# Shaping a nanobody interface against a PadR family regulator

The target is a PadR family transcriptional regulator from Chloroflexota. Its binding site spans two neighboring surfaces: a helical face of mixed polar and hydrophobic residues, and a region of strands rich in charged side chains.

Target sequence: MDIVILGLLMVQDLTVYQLNQAFKSGMALIYSASYGSILSAIKKLLALNEITFIELVENGRNKKIYHITEAGRAHFYQWMHADIDGNKLETMALCKVFFLGLIESDDDKKNILENIISSIIRMEESLNQLSQYLSHLQLTNEEKKLHGYQFKTLDYGIRSHGLAREWAQQLLDEL

The binder is a nanobody (VHH) of 113 residues, with three binding loops, CDR1, CDR2 and CDR3.

Starting binder sequence: EVQLVESGGGVVQPGGSLRLSCVASRIDVKKRIMAWYRQTPGNQRDWLATINFLLFLDYADSVKGRFTVSRDNAKNTVYLQMNSLRPEDTALYYCRDDDYDYWGQGTLVTVSS

In silico complex, binder last:
Amino acid sequence: MDIVILGLLMVQDLTVYQLNQAFKSGMALIYSASYGSILSAIKKLLALNEITFIELVENGRNKKIYHITEAGRAHFYQWMHADIDGNKLETMALCKVFFLGLIESDDDKKNILENIISSIIRMEESLNQLSQYLSHLQLTNEEKKLHGYQFKTLDYGIRSHGLAREWAQQLLDEL
Amino acid sequence: EVQLVESGGGVVQPGGSLRLSCVASRIDVKKRIMAWYRQTPGNQRDWLATINFLLFLDYADSVKGRFTVSRDNAKNTVYLQMNSLRPEDTALYYCRDDDYDYWGQGTLVTVSS
């Protein structure tokens, strides 16, 4: 949440209304957010001095217009270059690609995409190891009934990470 | 002061098309959430379409597939392309800067035989 707000503020200065609209109609396919979670993230980013704001009276209404600070920019770029932590790998990979146009250097874009691909490969290896472990379990008929569909979600996870890797490789090849 | 000036309204037969324009001054439409609304006498203004700073679009169910919102950043202009017009589309059409609540004066669209 916090990092997506920083990425949006890399594009331009924004009000809370504009941030909410970006999540509501723009980011919703990748990353959904409630208005309350956006406000909570803003409070956290303000406390970290990663964003600031000015107040403006416009058309008889008070507006806070948020701006990313140098600390916020540094955090955003560090995140773009970092490995993706295991949870929400696909969502975070999509978010990084969504913001990849903010990276000016083609060499940096390549490094970021290679890190995304490496993160996906590590997750695929982990999921395949789990699949192999589960395939050797001797389960009762009751256990098979309960866990059969749970194992299908693992199969989906393996397939979806394979697709994400192939997609990211295509983006890398197009640079 | 901010000004939004709509144009392109007129009289058209059912099934016809019109393109509305909204020329903005003293704001940059590419950085705003710009929207189209319409109003019939005695009723509230109804939201129709929105274009945001990420170029994402949204439409009311009543106009999906028939109306298209677009933007020309060089001309600081927002458009509403209206196709397959129906008599119930007869209304005063407004451009709005949604977040900052600036409205144009409106342009009249009449759909009749």
């Amino acid at each position: 949440m916090d990092i997506v707000i920083l990425g949006l503020l890399m594009v331009q200065d924004l009000t809370v209304y504009q941030l909410n609209q970006a999540f509501k109609s723009g980011m919703a396919l990748i990353y959904s957010a409630s208005y309350g979670s956006i406000l909570s993230a803003i409070k956290k980013l303000l406390a970290l001095n990663e964003i600031t704001f000015i107040e403006l009276v416009e058309n008889g209404r008070n507006k806070k217009i948020y701006h990313i600070t140098e600390a916020g920019r540094a955090h955003f770029y560090q995140w773009m270059h970092a490995d993706i932590d295991g949870n929400k790998l696909e969502t975070m990979a999509l978010c990084k690609v969504f913001f990849l146009g903010l990276i000016e250097s083609d060499d940096d874009k390549k490094n970021i995409l290679e890190n995304i691909i490496s993160s996906i490969i590590r997750m695929e290896e982990s999921l395949n190891q789990l699949s192999q472990y589960l395939s050797h379990l001797q389960l009762t008929n009751e256990e098979k009934k309960l866990h059969g569909y749970q194992f299908k979600t693992l199969d989906y996870g393996i397939r979806s990470h394979g697709l994400a890797r192939e997609w990211a490789q295509q983006l890398l090849d197009e640079l | 002061e901010v000004q939004l000036v709509e144009s392109g309204g007129g009289v058209v037969q059912p099934g016809g098309s019109l393109r509305l324009s909204c020329v903005a001054s003293r704001i940059d439409v590419k950085k705003r959430i710009m929207a189209w609304y319409r109003q019939t006498p005695g009723n509230q203004r109804d939201w129709l379409a929105t274009i945001n700073f990420l170029l994402f679009l949204d439409y009311a169910d009543s106009v999906k597939g028939r109306f298209t919102v677009s933007r020309d950043n060089a001309k600081n202009t927002v458009y509403l392309q209206m196709n397959s017009l129906r008599p119930e589309d007869t209304a005063l059409y407004y451009c709005r800067d949604d977040d900052y609540d600036y409205w144009g004066q409106g342009t009249l669209v009449t759909v009749s035989s």

Residues are numbered sequentially along each chain, without an antibody numbering scheme. All structures and outcomes here are computed, and none is measured. Each design is compared with the parent sequence, the best design up to that point.

## The polar contacts of the binding loops

According to the structural model, N52L+Y100N leaves binding to the target essentially unaffected. In CDR2, position 52 trades a hydrogen bond to target S25 for packing against target Q18 and A22. In CDR3, N100 still touches target E58 and hydrogen bonds to target K63, where the tyrosine only packed. These exchanges may offset one another, and the starting sequence remains the parent.

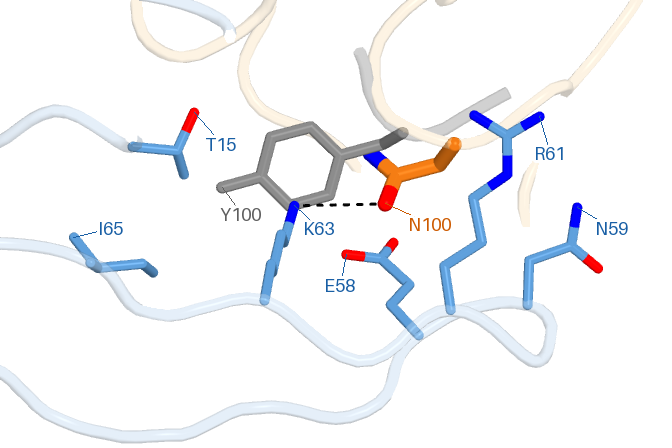
Binder mutation Y100N, with the old side chain gray, the new one orange, and target residues including E58, N59 and K63 blue. Dashes in these pictures mark polar contacts in a single prediction; the text goes by what most predictions agree on, which may be fewer bonds.

Should R32N be made in CDR1, recognition of the target is expected to deteriorate. Both side chains only graze target Q18, so their own contacts do not explain the loss. The effect may be indirect, since binder D99 shifts from target T15 and Y17 toward Q18, and binder L54 leaves target A22.

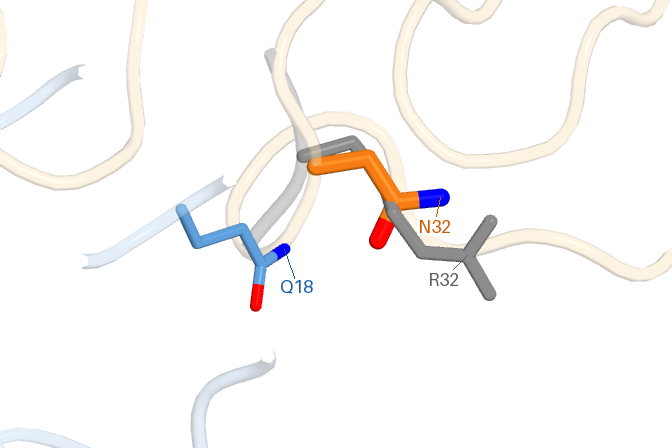
Binder mutation R32N beside target Q18.

Introduced into the parent sequence, D98E produces no net change in predicted binding. The longer acid in CDR3 still rests against target Y17 but loses its hydrogen bond to it. A new hydrogen bond from binder N52 to target Q21 may compensate. The parent keeps D98.

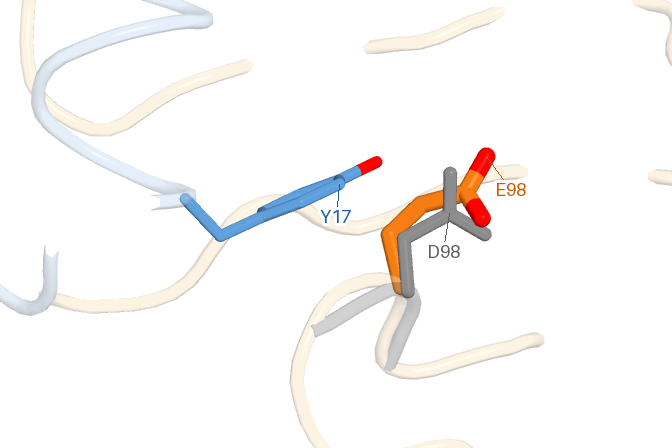
Binder mutation D98E beside target Y17.

If K31Y+F53N+D99S is applied to the binder, predicted binding goes down sharply. The variant cannot be placed reliably on the target, so only the old contacts offer clues. In the parent, K31 touches target Q12, F53 lies against target Q12, L14, Q18 and A22, and D99 forms a hydrogen bond to target T15 and a salt bridge to target K63. With all three loops altered, no single mutation can be blamed.

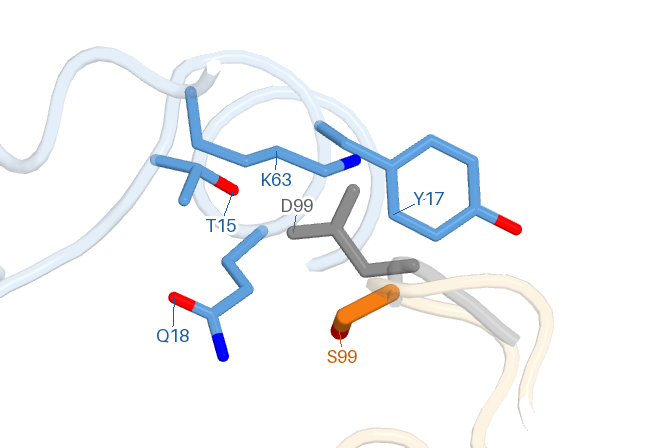
Binder mutation D99S, superimposed on the parent's pose, with target T15, Y17, Q18 and K63.

The modelled grip of the D99Y variant on the target loosens. The tyrosine lies against target T15, Y17 and K63 and makes a backbone hydrogen bond to target R61, but the aspartate's hydrogen bonds and salt bridge are gone. This single mutation suggests that a bulky ring is a poor substitute for a compact hydrogen bond acceptor in this polar niche.

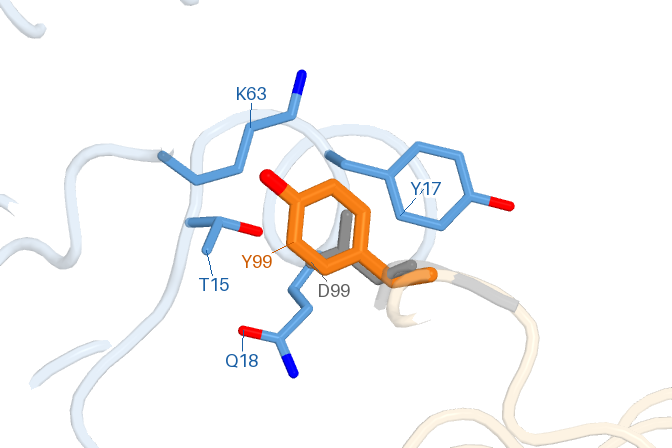
Binder mutation D99Y among target T15, Y17, Q18 and K63.

## The helical face and its borders

Within the binding region, K31S+L57P is predicted to favor binding to the target. S31 in CDR1 gives up the lysine's packing against target Q12 but keeps the backbone hydrogen bonds to target Q12 and Q18. Position 57 in CDR2, previously without a lasting contact, now just brushes target S25. Elsewhere, binder R32 gains a salt bridge to target E58, and binder F53 and L54 reach target V11, although L54 leaves target A22. The benefit may come from a resettling of the loops, and neither mutation can be credited alone. Both enter the parent sequence.

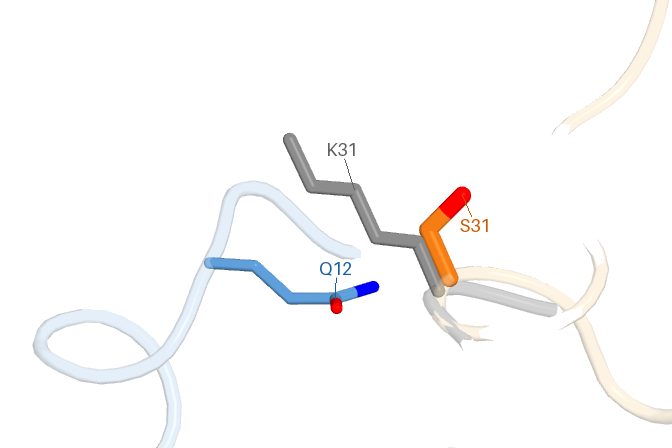
Binder mutation K31S beside target Q12.

According to the structural model, N52V+D99H greatly decreases binding. No dependable bound arrangement emerges. Valine cannot reproduce the side-chain hydrogen bonding of N52, whose partner is target S25, and histidine lacks the negative charge that pairs D99 with target K63. Either loss could contribute.

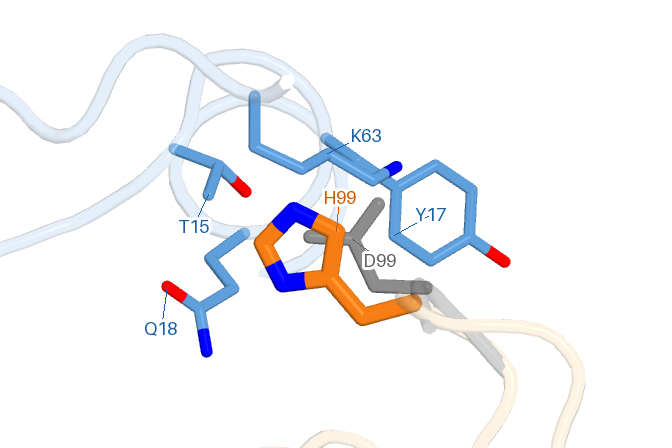
Binder mutation D99H, superimposed on the parent's pose, with target T15, Y17, Q18 and K63.

Should F56L+D98P+D101E be made, recognition is expected to continue much as before. In CDR2, leucine retains only target G26 of the phenylalanine's three partners, S25, G26 and F98. In CDR3, P98 touches target Y17 without the former hydrogen bond, and E101 stays against target N59 and R61 without the salt bridge to R61. The contacts do not explain why these losses cost so little. The parent sequence is unchanged.

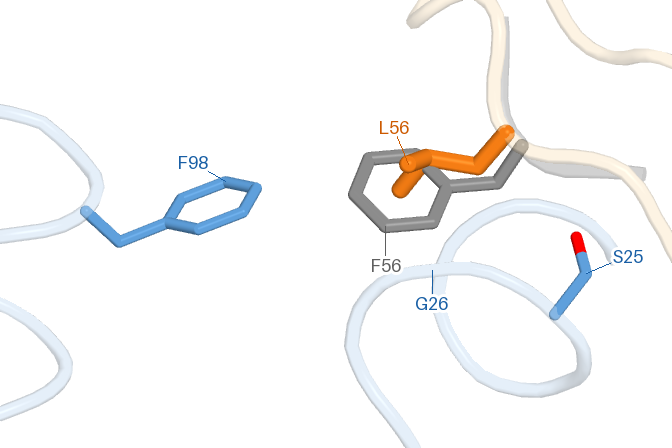
Binder mutation F56L with target S25, G26 and F98.

Introduced into the parent sequence, S31M+D99K produces a large loss in predicted binding. The model finds no convincing placement for the binder. Methionine adds bulk beside target Q12, while lysine puts a positive charge where aspartate paired with target K63. Repulsion is a plausible cause, although this design does not isolate it.

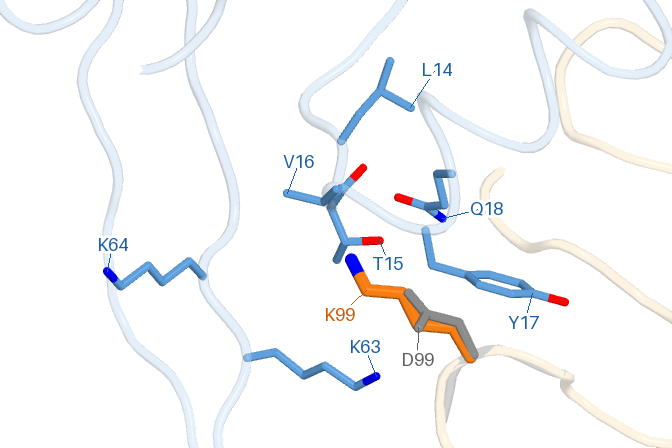
Binder mutation D99K, superimposed on the parent's pose, amid target residues including T15, Y17, Q18 and K63.

If I33S+F56Q+D98I is applied, computed binding goes down. Binder I33 in CDR1 spans target Y17, Q18 and Q21, whereas serine reaches only Y17. Binder Q56 stays against target S25 and G26 but loses target F98, as does binder L54. Binder I98 touches target Y17 but cannot keep the aspartate's hydrogen bond. Thinner hydrophobic cover of the helical face may account for the decline.

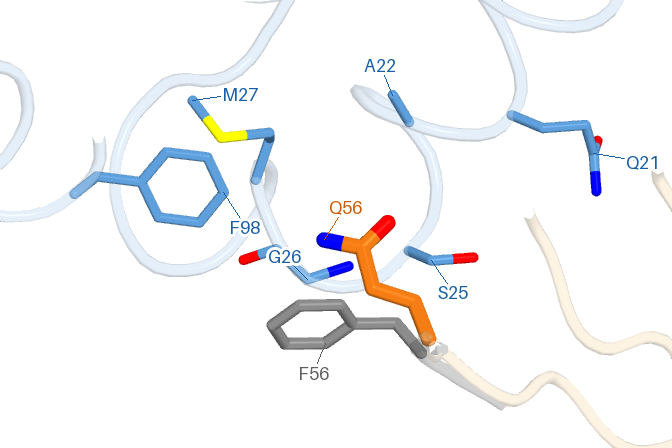
Binder mutation F56Q near target residues including S25, G26 and F98.

The modelled grip of the N52P+Y102M variant loosens markedly. Its position on the target is too uncertain for new contacts to be read. Proline removes the amide that bonds to target S25 and may distort CDR2. Methionine replaces a CDR3 tyrosine that lies against target E58 and N59 and hydrogen bonds to E58. The two effects cannot be separated.

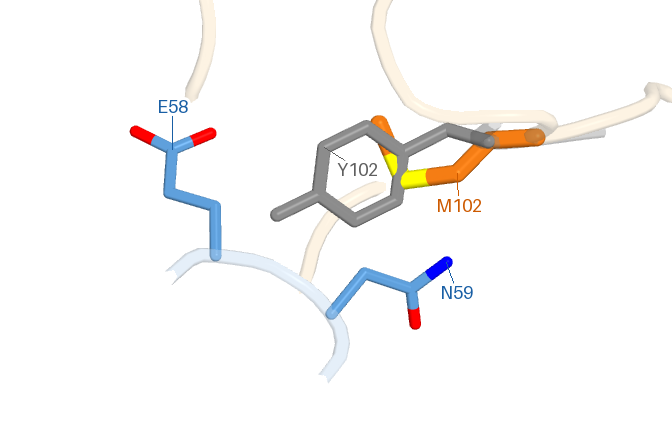
Binder mutation Y102M with target E58 and N59.

Within CDR1, I27S+I33L is predicted to disfavor binding. Position 27 loses only a glancing contact with target E58. L33 keeps target Y17 and Q21 but loses Q18, while binder F53 also leaves target Q18 and binder D98 leaves target Y17. Leucine and isoleucine are isomers, so any effect from position 33 probably reflects shape and its influence on neighboring residues.

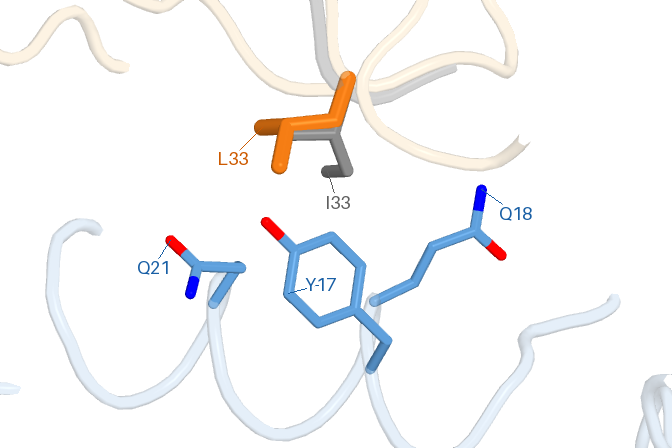
Binder mutation I33L with target Y17, Q18 and Q21.

## The strands and the interface rim

According to the structural model, Y100W increases binding to the target. The tyrosine rests on target E58 and K63. Tryptophan keeps both, along with the backbone hydrogen bond to target N59, and extends to target L56, R61 and I65. Neighboring binder D99 also gains packing against target T15 and K63. The larger ring probably suits this surface because it covers both hydrophobic residues and the nonpolar stems of charged ones. Y100W joins the parent sequence.

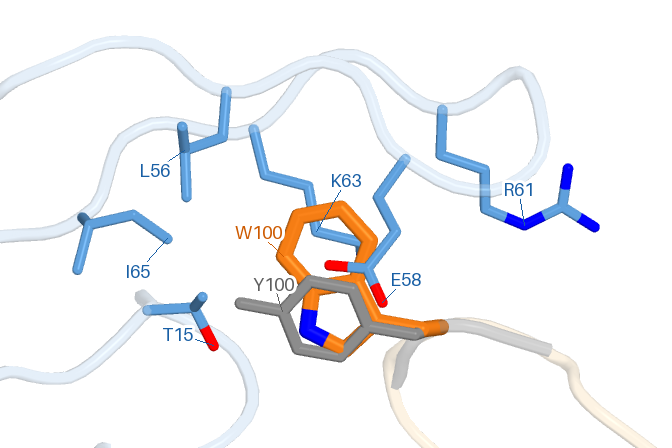
Binder mutation Y100W with target residues including L56, E58, R61, K63 and I65.

Should K30L+F56L+D101R be made, recognition is expected to deteriorate severely. Position 30 only skims target Q12 before and after, and leucine at binder position 56 again loses target S25 and F98. R101 loses the backbone hydrogen bond to target N59 and replaces the salt bridge to target R61 with a like charge. Because F56L is tolerated in an earlier combination, this repulsion is the leading suspect.

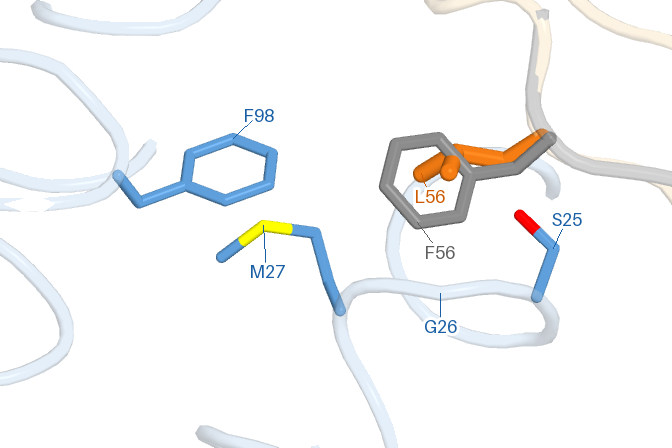
Binder mutation F56L beside target S25, G26, M27 and F98.

Introduced into the parent sequence, S31H produces no appreciable change in predicted binding. Histidine adds packing against target Q12 and preserves the backbone hydrogen bonds to target Q12 and Q18. Lysine, serine and histidine all support these bonds, which suggests that the position works mainly through its backbone. The parent keeps S31.

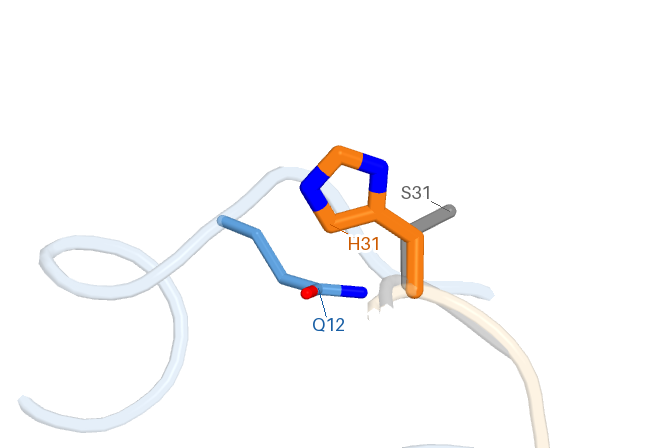
Binder mutation S31H beside target Q12.

If I33T+L55G+D101G is applied, computed binding goes up. T33, branched like isoleucine, holds target Y17 and Q21 but releases Q18. Position 55 in CDR2 makes no lasting contact in either form, and G101 gives up the hydrogen bond to target N59 and the salt bridge to target R61. Binder D99 leaves target T15 and Y17, and binder R96 approaches the like charge of target R61. Against these apparent costs, binder N52 gains packing against target Q21 and a hydrogen bond to its backbone. The contacts do not fully explain the gain, though the glycines may let the loops settle with less strain. All three mutations enter the parent sequence.

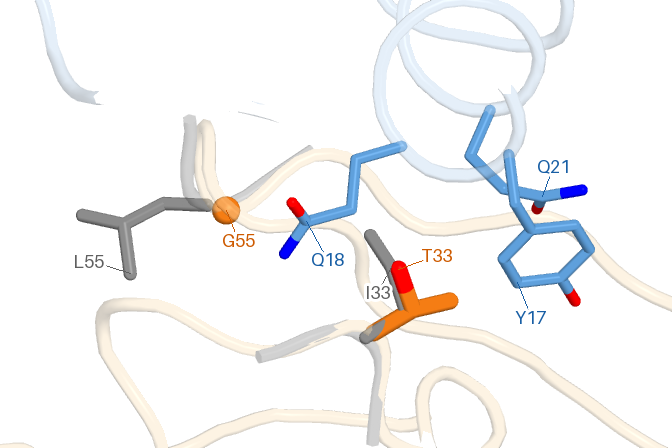
Binder mutations I33T+L55G with target Y17, Q18 and Q21.

The modelled grip of the S31L+D99S+Y102H variant loosens drastically. No trustworthy complex is obtained. In the parent, S31 makes backbone bonds to target Q12 and Q18, D99 hydrogen bonds to target Q18 and has a backbone bond with target K63, and Y102 engages target E58 and N59. The result fits the earlier losses on replacing D99, although the other mutations may share responsibility. The parent sequence is retained.

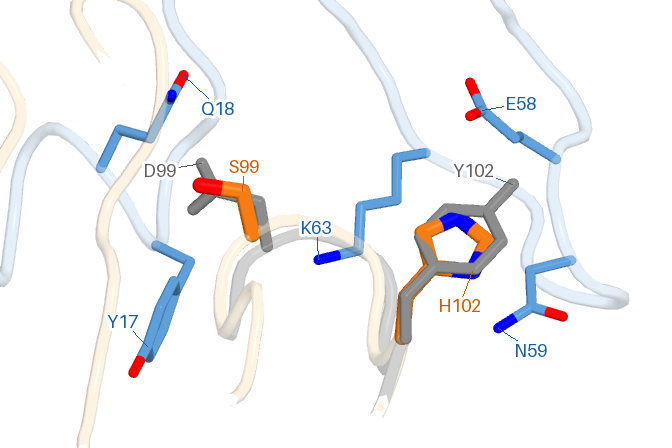
Binder mutations D99S+Y102H, superimposed on the parent's pose, with target Y17, Q18, E58, N59 and K63.

## The interface as a whole

The best design carries K31S+I33T+L55G+L57P+Y100W+D101G. It is predicted to bind far better than the starting sequence, and its interface is modelled with confidence.

Final binder sequence: EVQLVESGGGVVQPGGSLRLSCVASRIDVKSRTMAWYRQTPGNQRDWLATINFLGFPDYADSVKGRFTVSRDNAKNTVYLQMNSLRPEDTALYYCRDDDWGYWGQGTLVTVSS

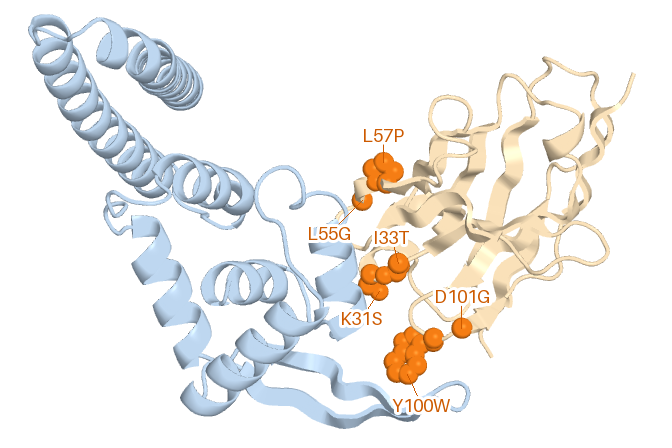
The final complex, with the target pale blue, the binder pale orange, and side chains that differ from the start as orange spheres.

On the helical face, the predictions favor hydrophobic CDR2 side chains: F53 over target V11, L14 and A22, with L54 and F56 against target F98. Polar contacts surround them, from the amide of binder N52 to target Q21 and S25, and from binder D98 to target Y17. In CDR1, the predictions favor a small residue at 31 and threonine at 33, each supported only in combination, as are G55, P57 and G101 in the other loops. Keeping R32 is also preferred to asparagine.

Toward the strands, the predictions favor a large aromatic side chain at binder position 100, where tryptophan gives the only gain traced to a single mutation. They also favor aspartate at 99, since every design that replaces it fares worse, and, less certainly, tyrosine at 102 against target E58. The changes to avoid are replacing D99 and, on the evidence of combined mutations, placing a positive charge at 101 beside target R61 or stripping several hydrophobic contacts from the helical face at once.